# Changing an antibody interface against a flavin-dependent oxidoreductase

The antibody covered a mostly helical surface, where leucine, isoleucine and tyrosine side chains lay beside glutamate and asparagine. This surface belonged to an LLM class flavin-dependent oxidoreductase, of which the sequence below may be a single domain. All structures and binding outcomes here were predicted by computer, not measured.

Target sequence: MTWKNEIKSILVKENISMNELNNLMNEYNNKNNTVENLRQKINNETMKYSEILTIANLIGYEVVWKKKEK

Starting antibody Fv: VH: EVQLVESGGGLVQPGGSLRLSCAASEFTVSKYFMSWVRQAPGKGLEWVSVIFTLGGTQYADSVKGRFTISRDNSKNTLYLQMNSLRAEDTGVYYCARLKQGVFDYWGQGTLVTVSS VL: DIQMTQSPSSLSASVGDRVTITCQASQDISSYLNWYQQKPGKAPKLLIFDATKLQTGVPSRFSASGSGTDFTFTISSLQPEDIATYYCHQSYEYPYTFGQGTRLEIK

Here is the predicted structure of the unmutated complex.
């Protein structure tokens, strides 16, 4: 439930618009998808985990799994 | 006209390090995905690494953990830091510009020889 | 990883001949297939992108077709300056991969 909020928060922090992210994804995938298509995938949480990892890498982030302490 | 000029190749022993440079002119490197592609003597082309416009990177499995692609935007220059070099890393290293997945401009390459 | 297989590995032809090179992908790559020419001692040069589109400044004797897994590159009338190794390249997904090359020589 937090992944879309995390992505949106990072985009704001890094001053990356949804249109800029869409252009970056299109360049990576060699596609011409609309920014509305990308916005809907994020808002409706229909994005594959592999796509989330791709977004992170493209904007200079990595996604890590951290084991909880007990 | 767009030009890419590689430098920094040479002879190095296995386990050694080398840093390649690629100076670009007539375009801004930070506005494009930029890549290194290598070619072993008498062999085909092998993609090595890419740096994305916002600084993310990706590597071929054969070089992951040993090579680092980077750029200096103030010098409009792409770099490849190569550590823990092996004989199989021998070849000509090209820098190339990507546009929609296509390598539209290539440098002339710089030779790296890894030999005992 | 997507494997790209070119045929033939080498080819001899006469000036004026029609030359055909094929490239086969190990999976469907749609039209994300590009062709490069590499003359001896030189860097590769883009000829054709997106399976069929001719790069600016490339002579019209070069053409290509295909989609999915099977792709064809054609020189309609071979010229002496076309001596080179030709490579296909898939840009469908990383890692990008190339065919092993086709060395073209003039008889």
């Amino acid at each position: 439930m937090t992944w879309k909020n995390e992505i949106k928060s990072i985009l704001v922090k890094e001053n990356i618009s949804m249109n800029e992210l869409n252009n970056l994804m299109n360049e990576y995938n060699n596609k011409n998808n609309t920014v509305e298509n990308l916005r809907q995938k994020i808002n409706n949480e229909t994005m594959k985990y592999s796509e989330i990892l791709t977004i992170a890498n493209l904007i200079g982030y990595e996604v890590v799994w951290k084991k909880k302490e007990k | 006209e767009v030009q890419l000029v590689e430098s920094g190749g040479g002879l190095v022993q296995p386990g050694g390090s080398l840093r390649l440079s690629c100076a670009a002119s007539e375009f801004t490197v930070s506005k494009y995905f930029m890549s290194w592609v290598r070619q072993a003597p008498g062999k085909g082309l092998e993609w090595v690494s890419v740096i994305f416009t916002l600084g993310g990177t990706q590597y071929a499995d054969s070089v992951k953990g040993r090579f680092t692609i980077s750029r200096d935007n103030s010098k409009n220059t792409l770099y490849l830091q190569m550590n823990s070099l092996r004989a199989e890393d021998t070849g000509v290293y090209y820098c190339a510009r990507l546009k929609q997945g296509v390598f539209d401009y290539w440098g002339q390459g710089t030779l790296v020889t890894v030999s005992s | 990883d997507i494997q790209m297989t070119q045929s033939p590995s080498s080819l001899s032809a006469s000036v004026g001949d029609r030359v055909t090179i094929t490239c086969q992908a190990s999976q469907d790559i749609s039209s994300y297939l590009n062709w490069y020419q590499q003359k001896p001692g030189k860097a590769p040069k883009l000829l054709i992108f997106d399976a069929t589109k001719l790069q600016t400044g490339v002579p019209s004797r070069f053409s290509a077709s295909g989609s999915g897994t099977d792709f064809t590159f054609t020189i309609s009338s071979l010229q002496p300056e076309d001596i080179a190794t030709y490579y296909c390249h898939q840009s469908y997904e990383y890692p990008y991969t190339f065919g092993q090359g086709t060395r073209l020589e003039i008889k």

Numbering runs sequentially along each chain and follows no antibody scheme. At the start, heavy-chain Phe33, Phe52 and Leu54 together covered target Ile16, Leu24, Glu27, Tyr28, Leu58 and Ile59. The heavy-chain CDR-H3 loop hydrogen-bonded to target Glu27 and Asn30, while the light chain met target Tyr28 and Asn30. Each step was compared with the parent sequence, meaning the best design up to that point.

Step 1. The heavy-chain F52Y/Q100R variant was predicted to bind the target better. In CDR-H2, tyrosine packed against target Tyr28 and Leu58, as phenylalanine had. In CDR-H3, Gln100 had hydrogen-bonded to target Glu27. The longer, positively charged arginine formed a salt bridge there, lay against target Asn30, and hydrogen-bonded to target Asn32 and the Lys31 backbone. Heavy-chain Gly56 gained a backbone bond to target Leu58, while heavy-chain Thr57, Gln58 and Gly101 lost hydrogen bonds. Arginine's reach was a plausible explanation, but neither change was tested alone. Both were carried forward.

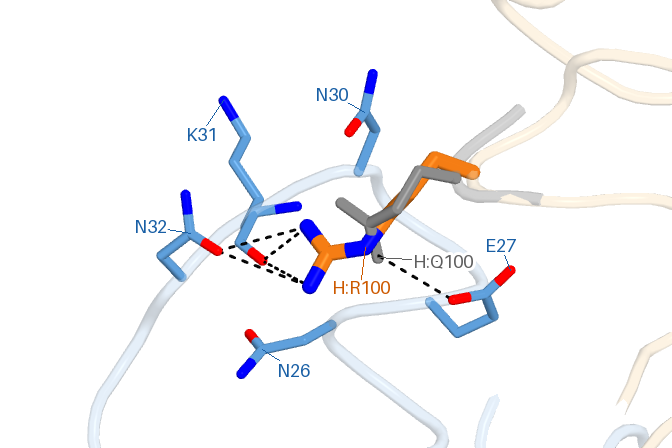
Heavy-chain Q100R beside target Glu27, Asn30, Lys31 and Asn32, with the old side chain gray, the new one orange and target residues blue. These views use one predicted model apiece and draw its polar contacts as dashes; only those that persist from model to model count as bonds in the text.

Step 2. Against the parent sequence, heavy-chain F33T likely won on predicted binding. This CDR-H1 phenylalanine had rested on target Leu24, Glu27 and Tyr28, whereas threonine only grazed Leu24. However, heavy-chain Tyr52 now reached target Leu24, and heavy-chain Leu54 added target Glu20 and Leu21. Removing the ring may have let CDR-H2 settle more closely against the helix. The change was kept.

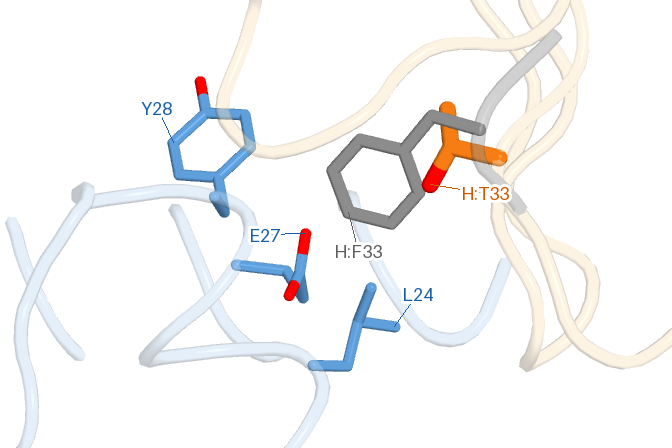
Heavy-chain F33T near target Leu24, Glu27 and Tyr28.

Step 3. With heavy-chain L54Y, the binder was predicted to grip the target far worse. The CDR-H2 leucine had nestled among target Ile16, Glu20, Leu21, Leu24 and Ile59, a largely nonpolar patch. The tyrosine variant could not be placed reliably on the target. A long, rigid ring with a polar tip probably fitted this space poorly, and leucine was retained.

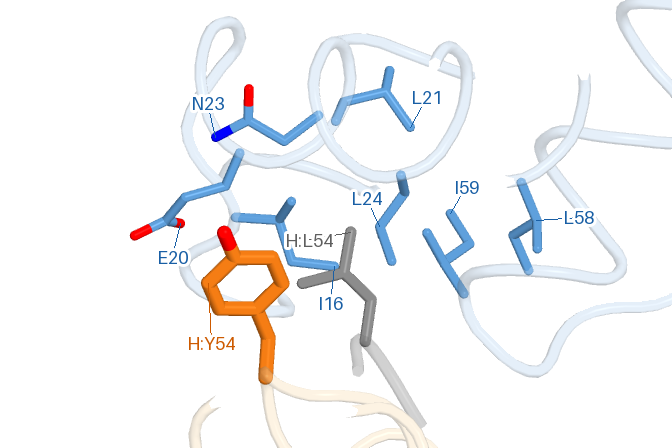
Heavy-chain L54Y among target Ile16, Glu20, Leu21, Leu24 and Ile59.

Step 4. Carrying heavy-chain Y52M, the binder was greatly impaired in predicted binding. Methionine touched the same target residues as tyrosine: Leu24, Tyr28 and Leu58. Elsewhere, heavy-chain Arg100 lost its packing against target Glu27 and its bond to Asn30. Heavy-chain Gln58 switched its hydrogen bond from target Asn57 to Tyr28, and the light-chain Tyr92 backbone bonded to target Asn30. These exchanges did not readily explain so large a loss, though a flexible chain may have supported the interface less well than a flat ring. Tyrosine stayed.

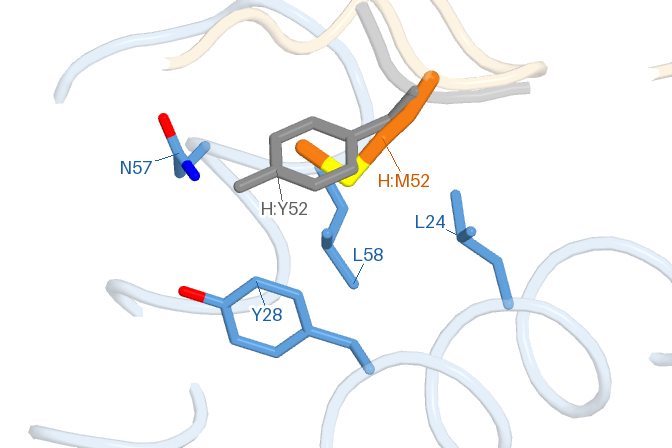
Heavy-chain Y52M beside target Leu24, Tyr28 and Leu58.

Step 5. The heavy-chain Y52V variant was predicted to bind much worse, and it yielded no dependable arrangement with the target. Valine is hydrophobic but short, and probably could not span target Leu24, Tyr28 and Leu58 as the ring had. Together with methionine, it suggested that nonpolar character alone was insufficient here. The parent sequence stood.

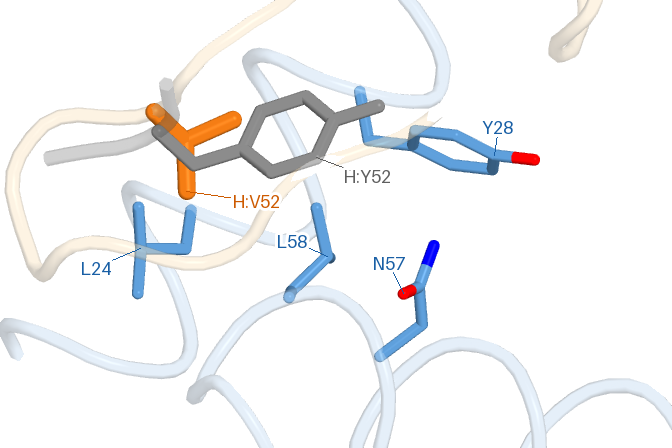
Heavy-chain Y52V near target Leu24, Tyr28 and Leu58.

Step 6. Against the parent sequence, heavy-chain L54Y/light-chain Y94A likely lost heavily on predicted binding. The pair replaced the leucine in the nonpolar patch and removed the CDR-L3 ring that had leaned on target Tyr28. The resulting complex was too uncertain to assign contacts. Because heavy-chain L54Y had already caused a large loss alone, the cost of the light-chain change could not be judged. Neither was kept.

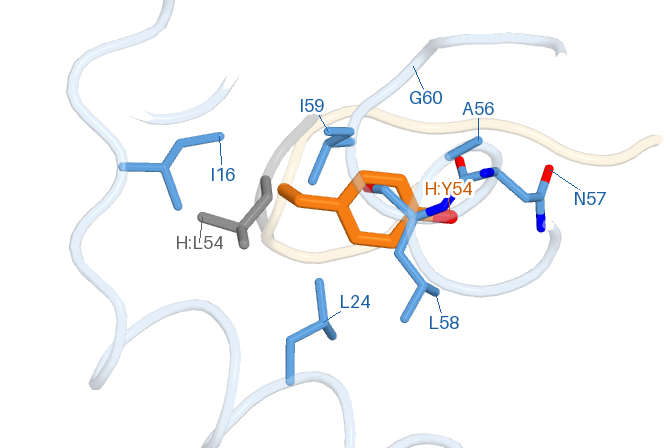
Heavy-chain L54Y, with the variant overlaid on the earlier design's pose, near target Ile16, Leu24 and Ile59.

Step 7. With heavy-chain G55R/light-chain Y32P, the binder was expected to grip the target better. Heavy-chain Gly55, in CDR-H2, had only brushed target Leu58, Ile59 and Gly60. Arginine reached out to the backbone of target Glu14, forming a hydrogen bond of the kind its donor-rich tip suits. In CDR-L1, light-chain Tyr32 had lain against target Asn30, whereas proline made no lasting contact. The new bond may have outweighed the lost packing, or proline may have helped by reshaping its loop. Their contributions were not separated, and both entered the parent sequence.

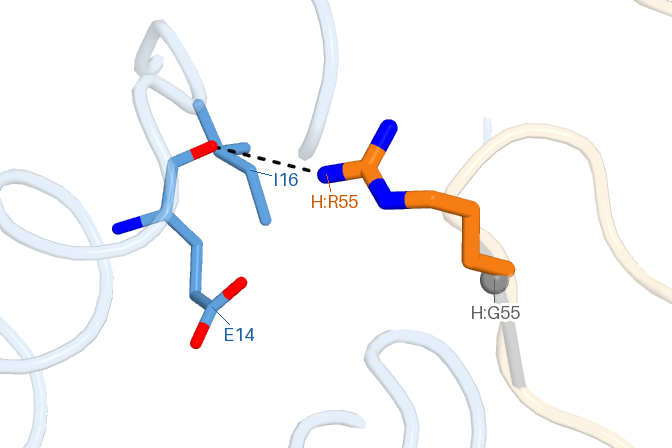
Heavy-chain G55R near target Glu14 and Ile16.

Step 8. Carrying heavy-chain L54F, the binder was severely impaired in modelled binding. Phenylalanine still met target Ile16, Glu20 and Leu24, but no longer Leu21 or Ile59. Heavy-chain Tyr52 also lost target Leu24, and heavy-chain Arg55 lost its bond to target Glu14. Since phenylalanine has no hydroxyl, the earlier trouble with tyrosine was unlikely to be polarity alone. The ring's bulk probably unsettled the loop, and the change was discarded.

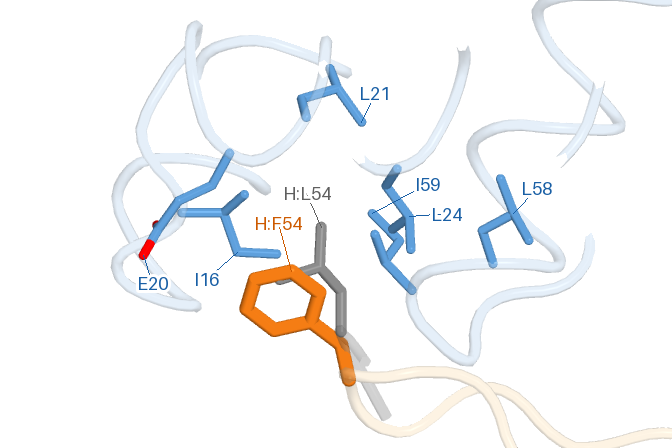
Heavy-chain L54F among target Ile16, Glu20, Leu21, Leu24 and Ile59.

Step 9. The heavy-chain K99R/R100K variant was predicted to bind worse. Position 99 in CDR-H3 made only glancing contact with target Glu27, whichever residue it held. Lysine at position 100 preserved the packing and its own backbone bond to target Glu27, but lost the salt bridge and the hydrogen bonds to target Asn30, Lys31 and Asn32. Although the swap conserved charge, lysine's single amino group apparently could not stand in for arginine's broad guanidinium group. An effect of position 99 could not be excluded, and neither change was adopted.

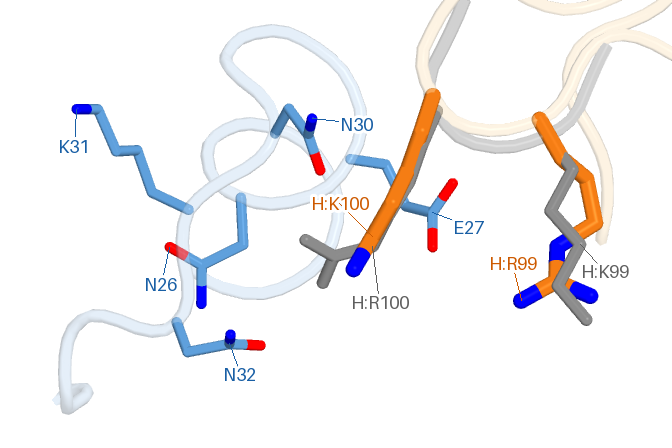
Heavy-chain K99R/R100K beside target Glu27, Asn30, Lys31 and Asn32.

Step 10. Against the parent sequence, heavy-chain R55N/R100H likely lost by a wide margin on predicted binding. Asparagine gave up the bond to the target Glu14 backbone and merely skimmed target Leu58 and Gly60. Histidine retained the packing and a hydrogen bond to target Asn30, but lacked the Glu27 salt bridge and the bonds to Lys31 and Asn32. Shorter, largely uncharged side chains had thus removed polar links in both loops, and either change could have driven the loss. Both arginines stayed.

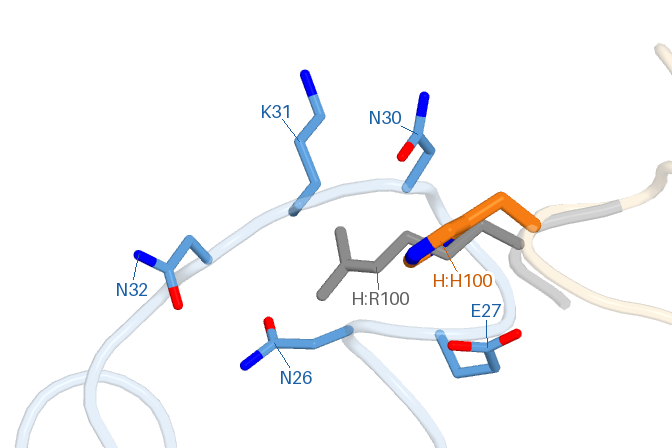
Heavy-chain R100H beside target Glu27, Asn30, Lys31 and Asn32.

Step 11. With heavy-chain L54D, the binder was predicted to grip far worse, and no trustworthy complex emerged. Aspartate branches like leucine but carries a negative charge. Burying it among target Ile16, Leu21, Leu24 and Ile59 would strip away its water, and nearby target Glu20 could repel it. The change was rejected.

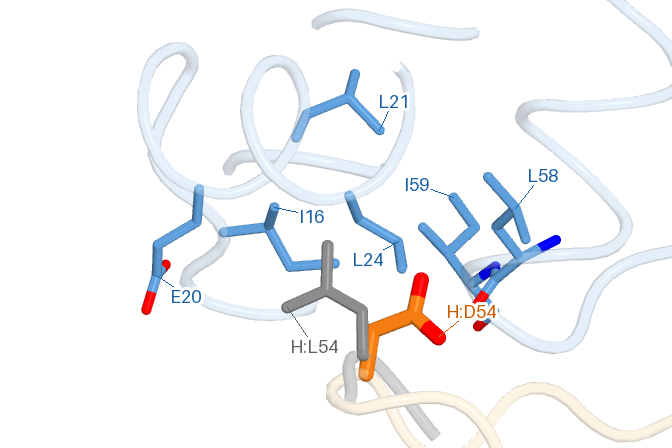
Heavy-chain L54D, with the variant overlaid on the earlier design's pose, among target Ile16, Glu20, Leu21, Leu24 and Ile59.

Step 12. Carrying heavy-chain G56P, the binder was greatly impaired in computed binding. This CDR-H2 glycine had formed a backbone-to-backbone hydrogen bond with target Leu58, whereas the variant's position on the target was uncertain. Glycine permits close approach and unusual backbone angles. Proline adds bulk, restricts those angles and lacks an amide hydrogen, any of which could have disrupted the pairing. Glycine was retained.

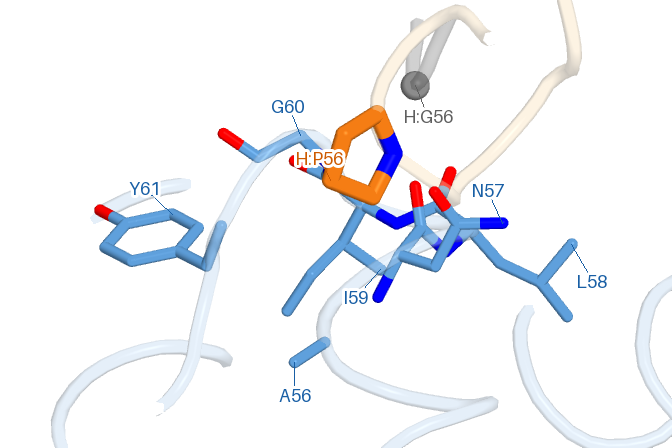
Heavy-chain G56P, with the variant overlaid on the earlier design's pose, near target Asn57, Leu58 and Ile59.

Step 13. The heavy-chain R100F variant was predicted to bind worse. Its backbone still bonded to target Glu27, and the ring lay against that residue, but the salt bridge and the links to target Asn30, Lys31 and Asn32 disappeared. A new hydrogen bond from heavy-chain Thr33 to target Glu27 did not make up the difference. This single change supported the inference that arginine's charged, hydrogen-bonding tip mattered, and the parent sequence was kept.

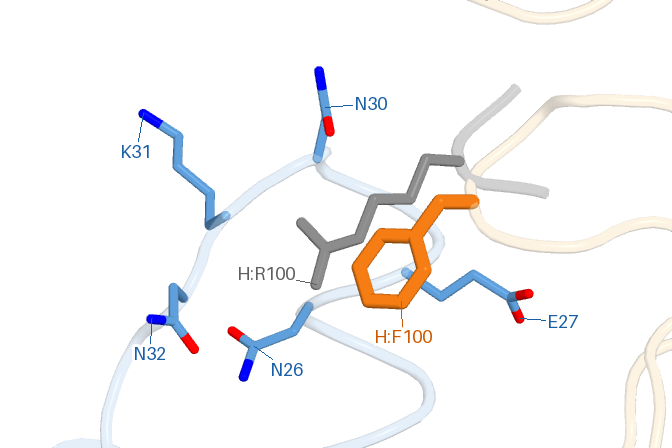
Heavy-chain R100F beside target Glu27, Asn30, Lys31 and Asn32.

Step 14. Against the parent sequence, heavy-chain L54P likely lost badly on predicted binding. No credible bound arrangement was found. Proline's side chain folds back onto its own backbone, so it probably could not reach into the patch around target Leu21 and Ile59, and it may also have distorted CDR-H2. Leucine remained.

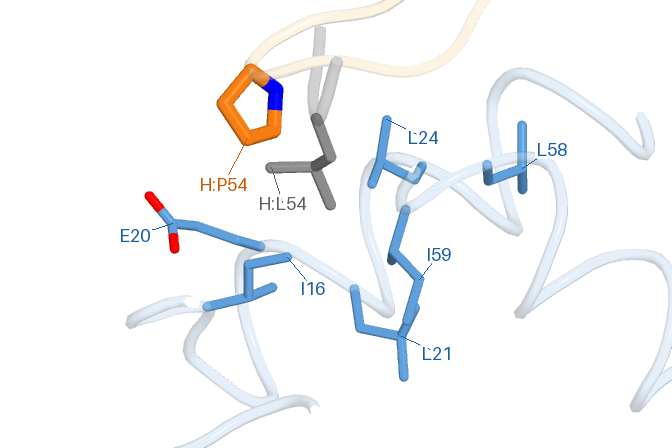
Heavy-chain L54P near target Ile16, Leu21, Leu24 and Ile59.

Step 15. With heavy-chain Y52V, now made in the parent sequence from step 7, the binder was again predicted to grip much worse. As before, it could not be positioned with confidence. The changes acquired in the meantime evidently did not compensate for losing the ring against target Leu24, Tyr28 and Leu58. Valine was again discarded.

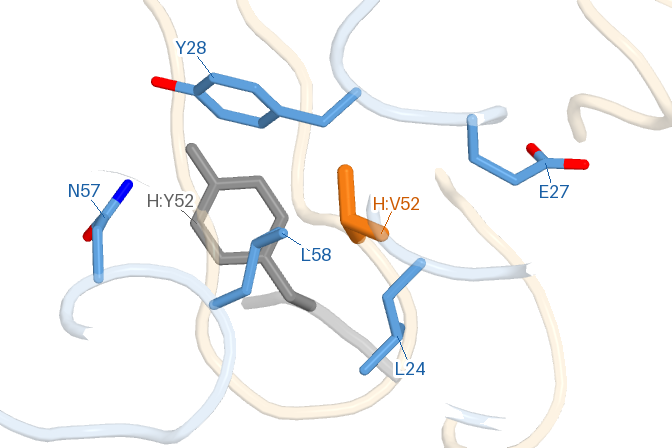
Heavy-chain Y52V near target Leu24, Glu27, Tyr28 and Leu58.

Step 16. Carrying heavy-chain L54V, the binder was strongly impaired in predicted binding. Valine, one carbon smaller than leucine, kept target Ile16 and Leu24 but lost Glu20, Leu21 and Ile59. Heavy-chain Tyr52 also slipped off target Leu24, although heavy-chain Gln58 gained packing against target Asn57. Valine appeared to underfill the space that the aromatic rings had seemed to crowd, and it was not adopted.

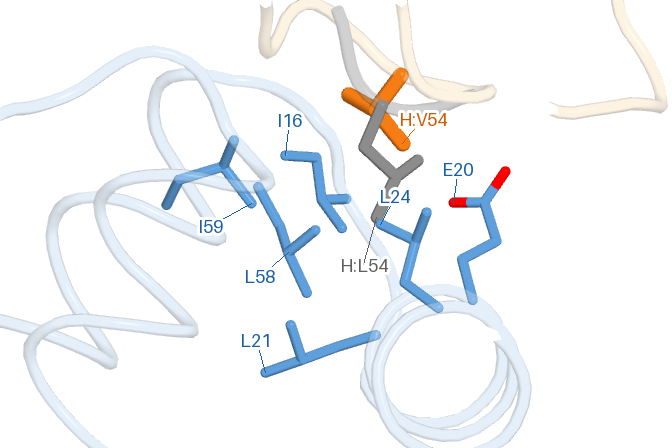
Heavy-chain L54V among target Ile16, Glu20, Leu21, Leu24 and Ile59.

Step 17. The heavy-chain Y52I variant was predicted to bind far worse, and its contacts could not be established. Isoleucine is larger than valine, but it too lacks a flat face to lay across target Leu24, Tyr28 and Leu58. The losses with methionine, valine and isoleucine all pointed toward a preference for an aromatic ring. Tyrosine was kept.

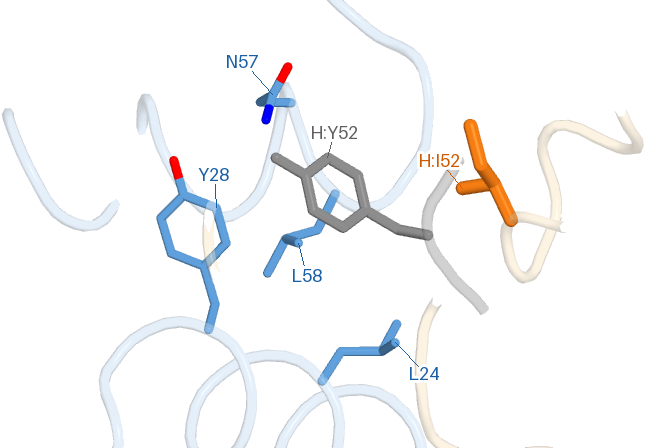
Heavy-chain Y52I beside target Leu24, Tyr28 and Leu58.

Step 18. Against the parent sequence, heavy-chain G56N/K99I likely lost heavily on predicted binding, with no reliable placement on the target. Asparagine added a side chain where glycine had paired closely with the target Leu58 backbone. Isoleucine replaced a lysine that had scarcely met target Glu27. Crowding at position 56 would agree with the proline result, but an effect of isoleucine on CDR-H3 was also possible. Neither change was carried forward.

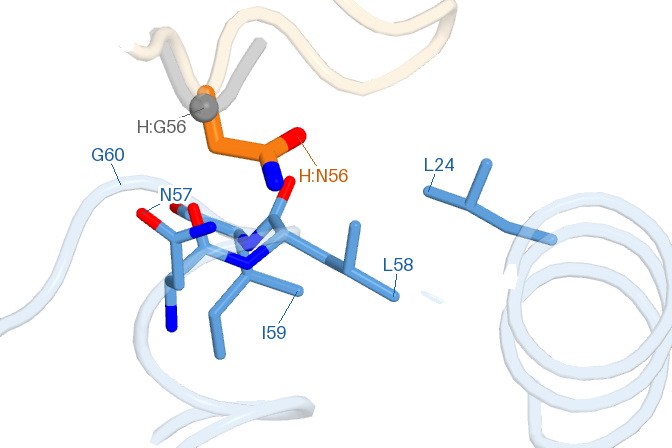
Heavy-chain G56N, with the variant overlaid on the earlier design's pose, near target Asn57, Leu58 and Ile59.

The best design overall was the one from step 7, carrying heavy-chain F33T/F52Y/G55R/Q100R and light-chain Y32P. It was predicted to bind far better than the starting antibody, and its interface was modelled with confidence.

Final sequence: VH: EVQLVESGGGLVQPGGSLRLSCAASEFTVSKYTMSWVRQAPGKGLEWVSVIYTLRGTQYADSVKGRFTISRDNSKNTLYLQMNSLRAEDTGVYYCARLKRGVFDYWGQGTLVTVSS VL: DIQMTQSPSSLSASVGDRVTITCQASQDISSPLNWYQQKPGKAPKLLIFDATKLQTGVPSRFSASGSGTDFTFTISSLQPEDIATYYCHQSYEYPYTFGQGTRLEIK

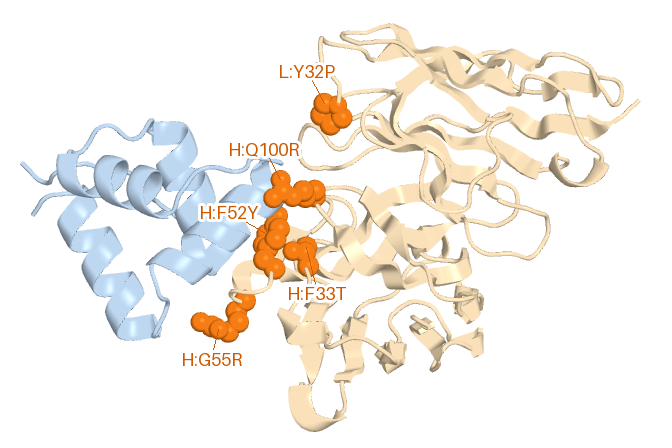
The whole final complex, with the target pale blue, the binder pale orange and side chains that differ from the start shown as orange spheres.

For this target, the predictions favored a closely fitted nonpolar core with polar links around it. Heavy-chain position 54 called for leucine against target Ile16, Glu20, Leu21, Leu24 and Ile59. Heavy-chain position 52 called for an aromatic ring across target Leu24, Tyr28 and Leu58, although tyrosine and phenylalanine were never compared in isolation. Nearby, small threonine was preferred to phenylalanine at heavy-chain position 33, and glycine at heavy-chain position 56 allowed backbone pairing with target Leu58.

Around that core, the predictions favored arginine at heavy-chain position 100, where it joined target Glu27 to the Asn30–Asn32 loop. Heavy-chain Arg55 bonded to the target Glu14 backbone, though its benefit was seen only together with light-chain Pro32. Heavy-chain Gln58 and light-chain Tyr94 completed the interface at target Asn57 and Tyr28, respectively, without being tested alone. In the heavy chain, the predictions argued against aromatic, shorter or acidic residues at position 54, nonaromatic residues at 52, proline and possibly any side chain at 56, and giving up arginine's charged, hydrogen-bonding reach at 100.